The target is a GyrI-like small molecule binding domain-containing protein from Bacillales: MEPMVEPVIKTERKAFTLFGCSKTHDPGKPYSETIFELFDQVWHEVRSKELAHRGINHVVYEQGNMVFAGIELVTPPEENSVLKKKDVVLEKYAYGKHIGPYSELDATYRRIDALLQAAGEHKELPLIEVYGHWNEDESKLETEIYHNLIG

The starting binder is an 82-residue minibinder: MSLREKAKRALERLLARAERLASESPAHREVYELMKEALEEMSEEALRRFVRRYLKYINEVSEEVRYISFMFFMAYKAYLSE

This is the structural model for those sequences.
Amino acid sequence: MEPMVEPVIKTERKAFTLFGCSKTHDPGKPYSETIFELFDQVWHEVRSKELAHRGINHVVYEQGNMVFAGIELVTPPEENSVLKKKDVVLEKYAYGKHIGPYSELDATYRRIDALLQAAGEHKELPLIEVYGHWNEDESKLETEIYHNLIG
Amino acid sequence: MSLREKAKRALERLLARAERLASESPAHREVYELMKEALEEMSEEALRRFVRRYLKYINEVSEEVRYISFMFFMAYKAYLSE
């Protein structure tokens, strides 16, 4: 299996409409703690309210150490839901697909950084990670990265 | 194999990984025991208890145990999915 996908710079508009939870990340802690807490909240609500969803976990990193975790829903939740709507629109961004264990995601980020340096482009938030469907074989896990770029 | 069966197998493999690390510290042993308890009761309630209790140790365990615990959560969610 040859899962390596070269990252690219895209200028076609990409939009996400997500429902989930957010919090300010404490920079003294690992991001995994923040993401873990958020997805626990999200999936508890999804199951308890039997919300129709597409099953794909998204993480959005924003300025001010804000982290959002969410999913696409078929129908918006009731107004009193703990899940809040997050709309993200990217006009120019780096796109990369990581195939393999989440622990090796840094390699894909380094490849994105090398592309951007060679192209003279500069990163800015937001950054979106899209975790594909769960697979017991870590070598087959797919994670898509959308990193906003300065115009 | 079904998604549920694959997820259960993955959970058992992750438990075995945690077991091998349990002797490295009391925190690693506690996390291993929490995973073991969660596997004895395959339910959303068990997963929530695991998360709540595990978070008490998250800053005391190694990066490897943090990764194993996150993968455990993801596989458990896959097991519980419809």
């Amino acid at each position: 299996m040859e899962p390596m996908v070269e990252p690219v710079i895209k200028t076609e508009r990409k939009a996400f409409t997500l429902f989930g939870c957010s919090k300010t990340h404490d920079p003294g802690k690992p991001y995994s703690e923040t993401i873990f807490e958020l997805f626990d909240q999200v999936w508890h609500e999804v199951r308890s309210k039997e919300l129709a969803h597409r099953g794909i976990n998204h993480v959005v990193y924003e300025q001010g150490n804000m982290v959002f975790a969410g999913i696409e829903l078929v129908t918006p939740p009731e107004e009193n839901s703990v899940l809040k709507k997050k709309d993200v629109v990217l006009e120019k961004y780096a796109y990369g697909k990581h195939i393999g264990p989440y622990s090796e995601l840094d390699a894909t980020y380094r490849r994105i950084d090398a592309l951007l340096q060679a192209a003279g482009e500069h990163k800015e938030l937001p950054l979106i990670e899209v975790y594909g469907h769960w697979n017991e074989d870590e070598s087959k896990l797919e994670t898509e990265i959308y990193h906003n770029l300065i115009g | 194999m079904s998604l549920r069966e694959k997820a259960k197998r993955a959970l058992e493999r992750l438990l075995a990984r945690a077991e091998r690390l349990a002797s490295e510290s009391p925190a690693h042993r506690e996390v291993y025991e929490l995973m073991k308890e969660a596997l004895e009761e395959m339910s959303e309630e068990a997963l929530r208890r695991f998360v709540r209790r595990y978070l008490k140790y998250i800053n005391e365990v190694s990066e490897e145990v943090r990764y194993i615990s996150f993968m455990f959560f993801m596989a458990y969610k896959a097991y519980l999915s419809e």

The site includes a helical stretch of the target, where aromatic Phe36, Phe39 and Trp43 lie among Glu33, Glu37, Asp40, His44 and Arg47. Loops contribute Tyr102, Ser103, Trp134 and Glu136, with Tyr131 and Glu138 also at the site. The binder meets this surface with helices 1, 3 and 4. All structures here, and all verdicts on whether binding rises, falls or holds, come from computation rather than measurement. Each step is compared with the incumbent, the best design so far.

The first step is Arg17Asn + Leu55Arg. Binder Arg17, in helix 1, forms a salt bridge with target Glu138, and Leu55, in helix 3, rests against target Glu33 and Glu37. For binding to the target, the pair is predicted to be strongly detrimental. The variant cannot be placed with confidence, so its contacts are unknown. Losing a salt bridge and swapping a compact nonpolar side chain for a long charged one could each be costly.

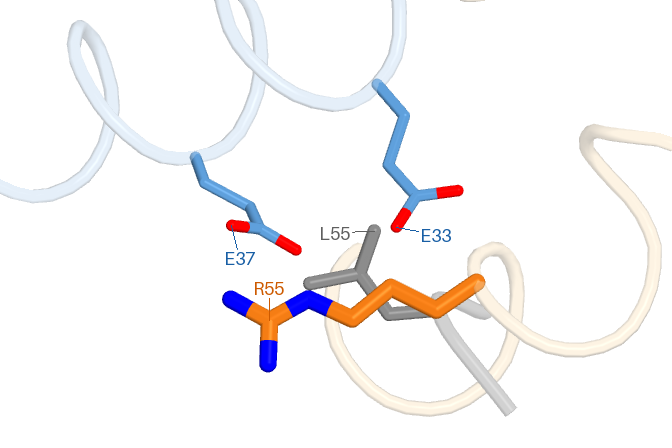
Leu55Arg beside target Glu33 and Glu37, with the old side chain in gray, the new one in orange and target residues in blue. Only one of the repeated predictions is pictured each time, with dashes for its possible hydrogen bonds; the discussion ignores those that don't recur across predictions.

Phe70Leu changes a helix 4 residue that lies against target Phe36 and Tyr102. When it is introduced, the modelled complex is about as tight as before, and the starting design remains the incumbent. Leu70 keeps the contact with Phe36 but loses Tyr102. A smaller hydrophobic side chain apparently suffices here.

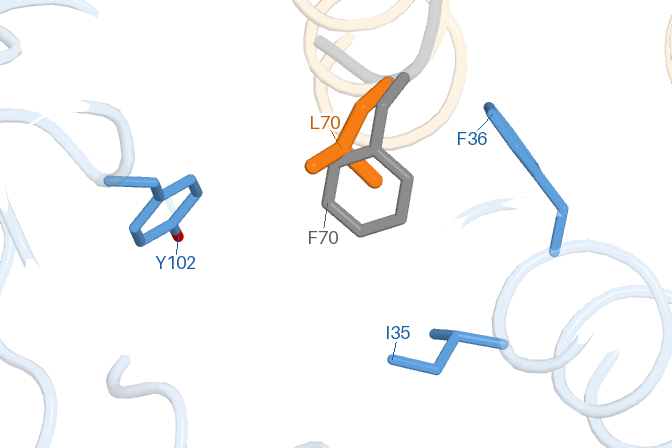
Phe70Leu with target Ile35, Phe36 and Tyr102.

Next is Leu55Asn + Leu80Ala. Leu55 sits on target Glu33 and Glu37, while Leu80, in helix 4, only grazes target Arg47. Introduced into the binder, the pair gives a predicted affinity that is severely compromised. No reliable binding arrangement emerges. Both replacements remove nonpolar surface, and asparagine is also a poor helix former, so packing or helix stability may suffer.

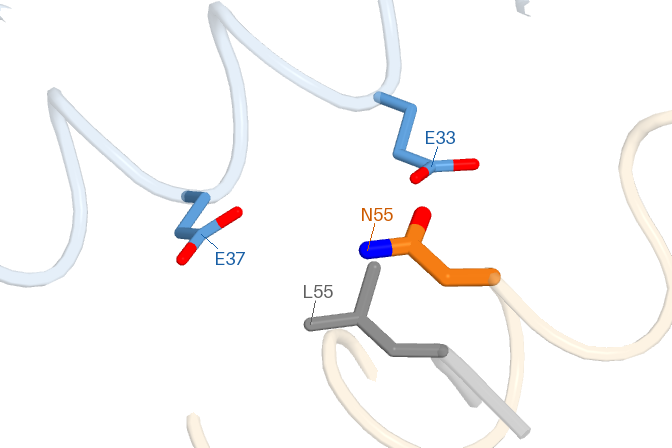
Leu55Asn with target Glu33 and Glu37.

Val51Asn + Ile58Tyr alters helix 3, where Val51 contacts target Asp40 and Ile58 contacts target Glu33. The computed effect on binding is strongly detrimental, and the binder's position becomes uncertain. Asparagine brings a polar group into a packed position and tyrosine demands more room than isoleucine, but either could be responsible.

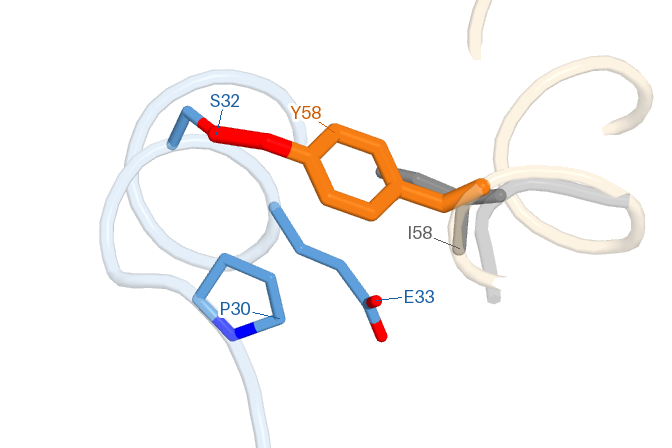
Ile58Tyr with target Pro30, Ser32 and Glu33.

In Ala7Asn + Ile58Leu, the old residues touch target Trp134 and Glu33, respectively. With these replacements, the complex is predicted to be much weaker, and it has no dependable structure. Leucine is a mild substitute for isoleucine, which casts suspicion on the larger, polar asparagine beside the tryptophan ring. Position 58 could still be sensitive to shape.

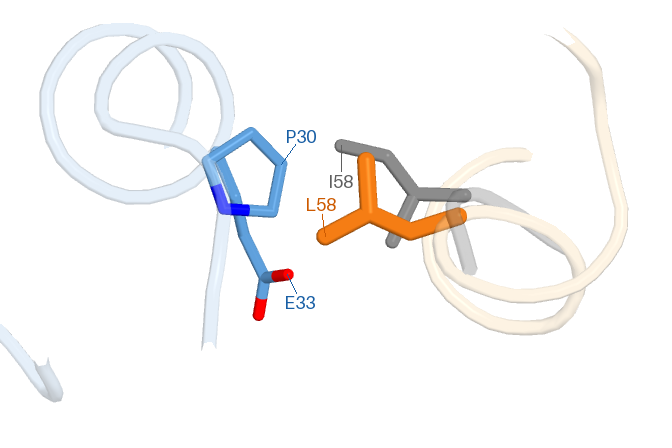
Ile58Leu with target Pro30 and Glu33, the variant laid onto the earlier design's pose.

Phe70Met + Ala78Asp changes two helix 4 residues, Phe70 against target Phe36 and Tyr102, and Ala78 against target Trp134. The pair gives an expected affinity that is compromised, with no trustworthy placement on the target. Since position 70 tolerates leucine, the likelier problem is the aspartate, whose charge would be costly to shield from water against an aromatic ring. That remains an inference.

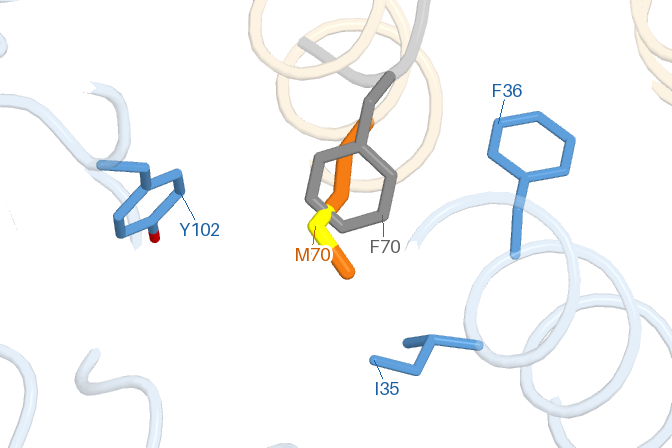
Phe70Met with target Ile35, Phe36 and Tyr102.

Ser81Asn replaces a residue near the end of helix 4 that has no consistent contact with the target. For binding, it is predicted to be beneficial, and the variant becomes the incumbent. Asn81 forms a hydrogen bond with target Arg47, while binder Glu44 stops packing against that arginine. The amide reaches farther than a serine hydroxyl and probably offers Arg47 a more accessible acceptor.

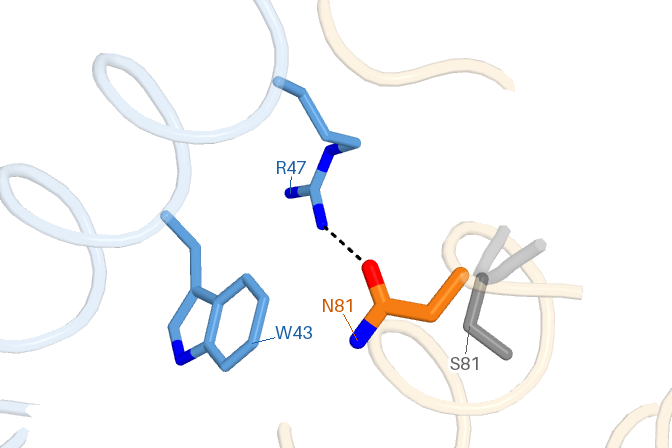
Ser81Asn with target Trp43 and Arg47.

The following step is Leu55Arg + Met74Leu. Leu55 still lies on target Glu33 and Glu37, and Met74, in helix 4, brushes target Asn57, Tyr102 and Trp134. When the pair is introduced, the modelled complex is far weaker and its geometry unresolved. Arginine might seem a natural partner for the glutamates, yet every variant lacking Leu55 fares badly. This suggests that leucine's packing matters more than charge pairing, although each of those variants carries another replacement.

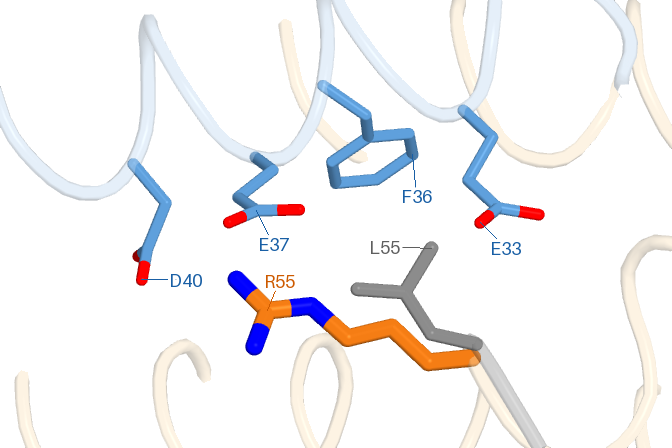
Leu55Arg with target Glu33, Phe36, Glu37 and Asp40.

Lys6Glu + Arg48Leu acts on helices 1 and 3. Lys6 leans on target Glu136, while Arg48 makes a salt bridge with target Asp40 and both packs against and hydrogen bonds to target His44. Predicted affinity is severely compromised, and no convincing pose is found. Both replacements plausibly work against this acidic surface: one puts a negative charge near Glu136, and the other removes the partner of Asp40.

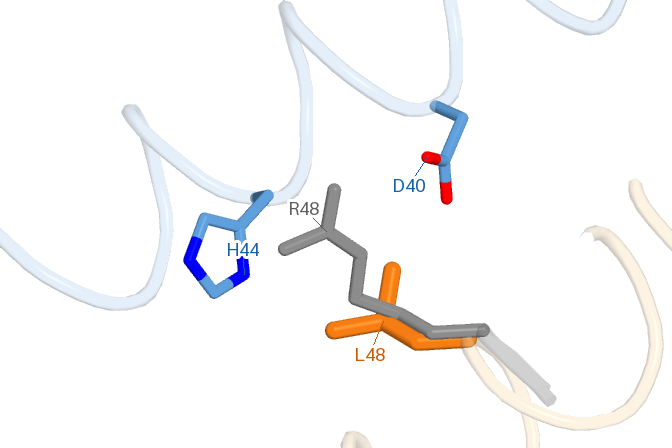
Arg48Leu with target Asp40 and His44.

Ala7Gly + Met74Gln replaces the alanine on target Trp134 and the methionine that lightly touches target Asn57, Tyr102 and Trp134. For binding, the combination is computed to be strongly detrimental. The contacts cannot be read with confidence. Glycine removes a methyl group and tends to loosen a helix, while glutamine adds polarity near aromatic rings. Methionine's light contacts may understate its role, but this pair cannot establish that.

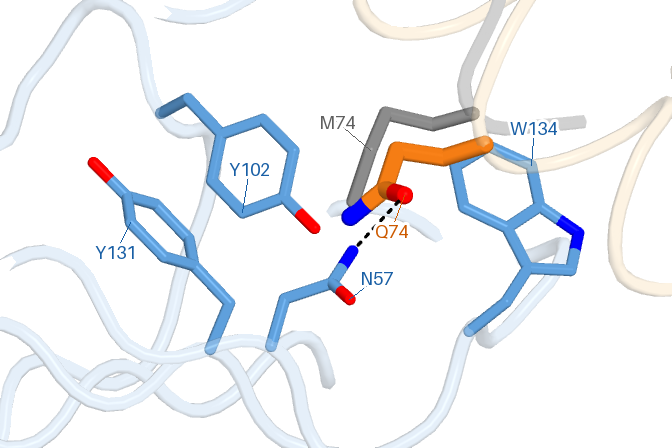
Met74Gln with target Asn57, Tyr102, Tyr131 and Trp134.

Then comes Arg13Gln + Asn81Ser. In the incumbent, Arg13 of helix 1 forms a salt bridge with target Glu136, and Asn81 hydrogen bonds to target Arg47. With both replaced, the complex is predicted to be weaker. Gln13 has no lasting target contact, whereas Ser81 does reach Arg47 with a hydrogen bond in this model. The lost salt bridge is a plausible cause, but the step also undoes the favorable Ser81Asn replacement.

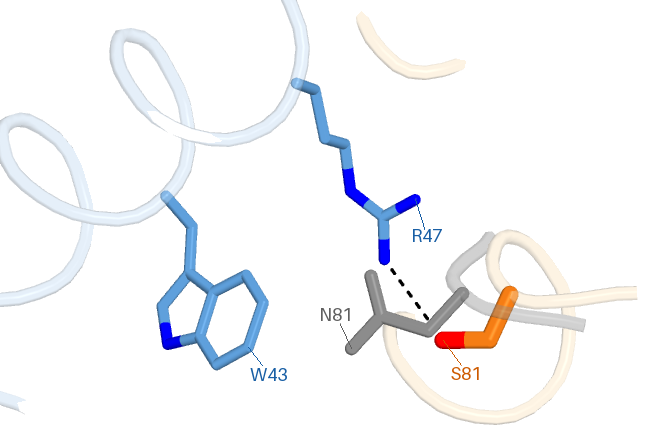
Asn81Ser with target Trp43 and Arg47.

Phe73Ile + Leu80Tyr falls within helix 4, where Phe73 nestles against target Phe36 and Phe39, and Leu80 now packs against target Arg47. The pair gives a modelled affinity that is greatly compromised, leaving the docking in doubt. Isoleucine may be unable to fill the space of a flat ring among phenylalanines, or tyrosine may crowd the region around Arg47.

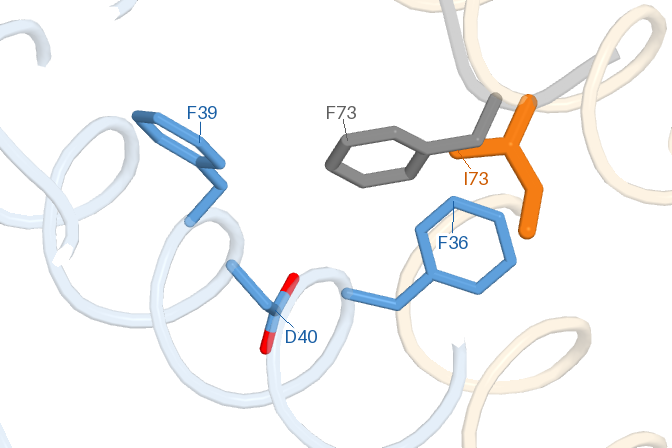
Phe73Ile with target Phe36, Phe39 and Asp40.

Tyr67His + Ala78Val also lies in helix 4. Tyr67 contacts target Tyr102 and Ser103 and hydrogen bonds to target Glu138, and Ala78 touches target Trp134. The pair is predicted to benefit binding, and both replacements enter the incumbent. His67 hydrogen bonds to Glu138 and packs against it, while Val78 stays on Trp134. Valine may cover more of the tryptophan ring than alanine does, though this step alone cannot apportion the gain.

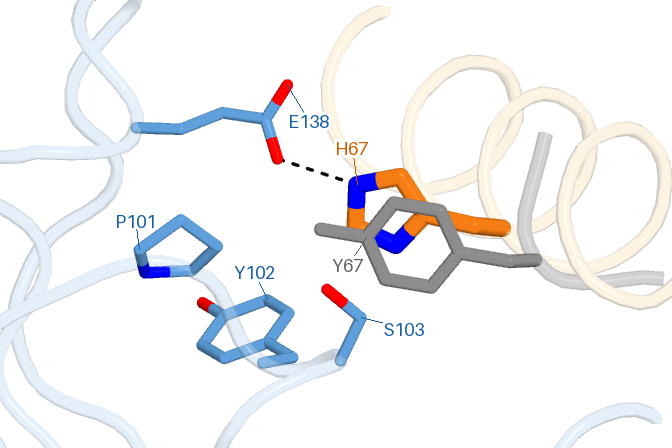
Tyr67His with target Pro101, Tyr102, Ser103 and Glu138.

Ala10Ser + Lys77Leu changes the helix 1 residue on target Trp134 and the helix 4 residue on target Trp43. When it is introduced, the computed complex is tighter, and both replacements are carried forward. Each new residue keeps its tryptophan partner. Binder Lys6 also gains contact with Trp134, and His67 with target Ser103. Leucine probably suits Trp43 by offering nonpolar surface without a positive charge near target Arg47, but the serine's share is unknown.

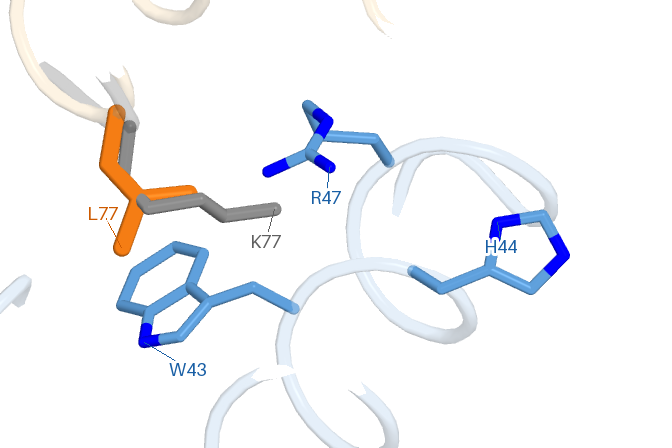
Lys77Leu with target Trp43, His44 and Arg47.

In Ser69Ala + Met71Gln, both in helix 4, the serine only skims target Phe36, while the methionine packs against target Tyr102 and Glu138. Predicted affinity is improved, and this variant takes over as the incumbent. Ala69 and Gln71 touch those same partners only lightly. Binder Phe70 and Met74 gain contact with target Tyr131, while Lys6 leaves Trp134, Phe73 leaves target Asp40, and His67 loses its hydrogen bond to Glu138. The direct contacts do not explain the gain; alanine may steady the helix, or the helix may settle better toward Tyr131.

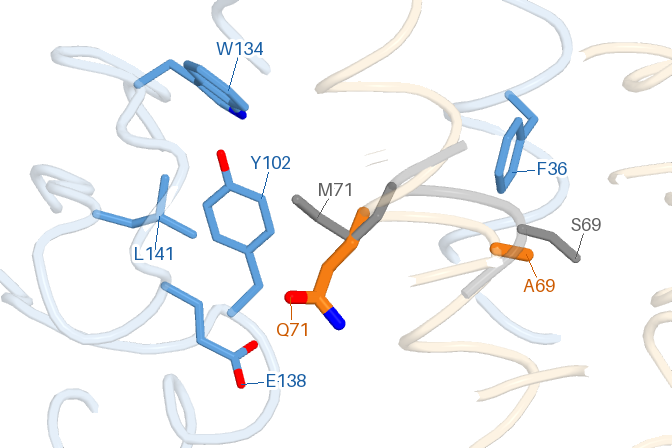
Met71Gln and Ser69Ala with target Phe36, Tyr102, Trp134, Glu138 and Leu141.

Val51Tyr + Leu77Ile replaces residues that now rest on target Phe36 and Trp43, respectively. For binding, the pair is expected to be strongly detrimental. Tyr51 contacts target Phe36, Glu37 and Asp40 and hydrogen bonds to Asp40, and Ile77 remains on Trp43. Binder Arg13 gains a hydrogen bond to the backbone of target Glu136, and binder Glu44 packs against target His44. However, Leu55 loses Phe36 and Glu37, and Arg9 loses its salt bridge with Glu136. The bulky tyrosine may gain contacts by displacing better ones, although isoleucine could also contribute.

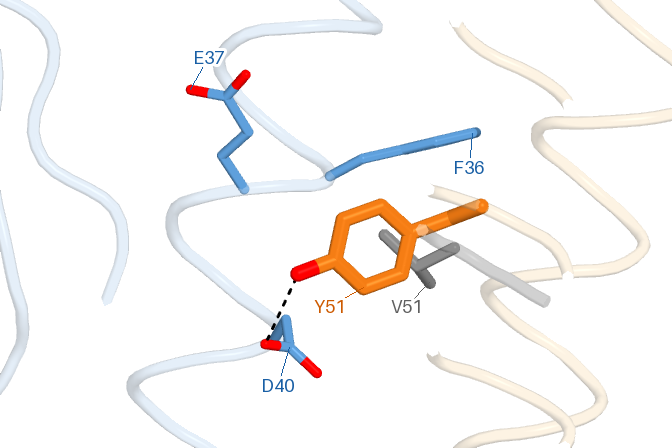
Val51Tyr with target Phe36, Glu37 and Asp40.

His67Tyr restores the original residue where histidine now contacts target Ser103. With it, the predicted complex is essentially no different, so the incumbent keeps His67. Tyr67 touches both Ser103 and target Tyr102, and binder Gln71 also packs against Tyr102. Either ring seems acceptable, which suggests that Ala78Val drove the earlier paired gain, though the surrounding sequence has since changed.

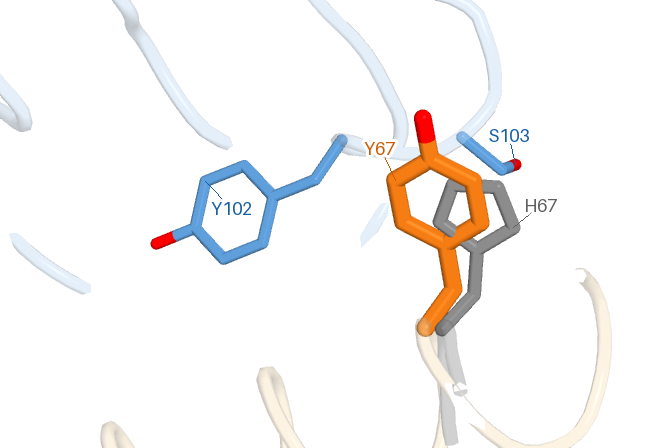
His67Tyr with target Tyr102 and Ser103.

The best design overall carries Ala10Ser + Tyr67His + Ser69Ala + Met71Gln + Lys77Leu + Ala78Val + Ser81Asn. It is predicted to bind far better than the start, with a confidently modelled interface. Its sequence is: MSLREKAKRSLERLLARAERLASESPAHREVYELMKEALEEMSEEALRRFVRRYLKYINEVSEEVRHIAFQFFMAYLVYLNE

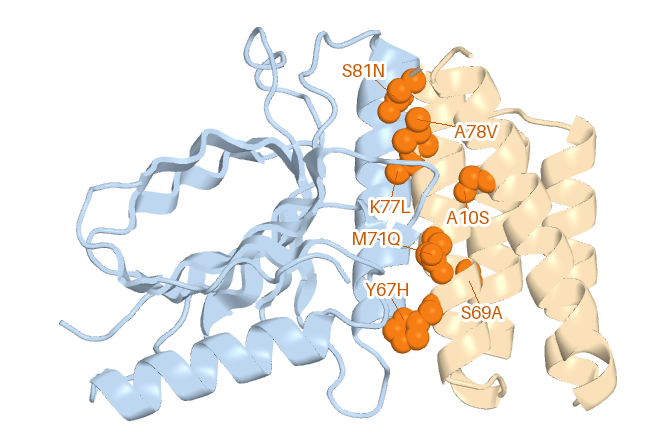
The final complex, with the target in pale blue, the binder in pale orange and side chains that differ from the start as orange spheres.

For this target, the predictions favor close, mostly nonpolar packing on its aromatic residues. Target Trp134 is covered by binder Leu3, Ala7, Ser10, Ala75 and Val78, all small or aliphatic. Target Phe36 is surrounded by binder Val51, Tyr54, Leu55, Phe70 and Phe73, with Ile58 packing nearby on target Pro30 and Glu33. Binder Leu77 suits target Trp43, and Met74 lies against target Tyr102 and Tyr131. Position 70 accepts phenylalanine or leucine, and position 67 histidine or tyrosine.

Around this core, the models favor matched polar partners: binder Arg9 and Arg13 for target Glu136, binder Arg48 for target Asp40 and His44, binder Glu44 for target His44 and Arg47, and binder Asn81 for Arg47. Asn81 is the only gain isolated by a single replacement.

The predictions argue against acidic residues beside target Trp134 or Glu136, removal of the salt-bridging arginines, polar or charged residues at binder position 55, and bulky rings at 51, 58 or 80. They also favor leaving binder Ala7, Phe73 and Met74 in place. These cautions come from paired replacements, so each is less certain for an individual position than for its pair.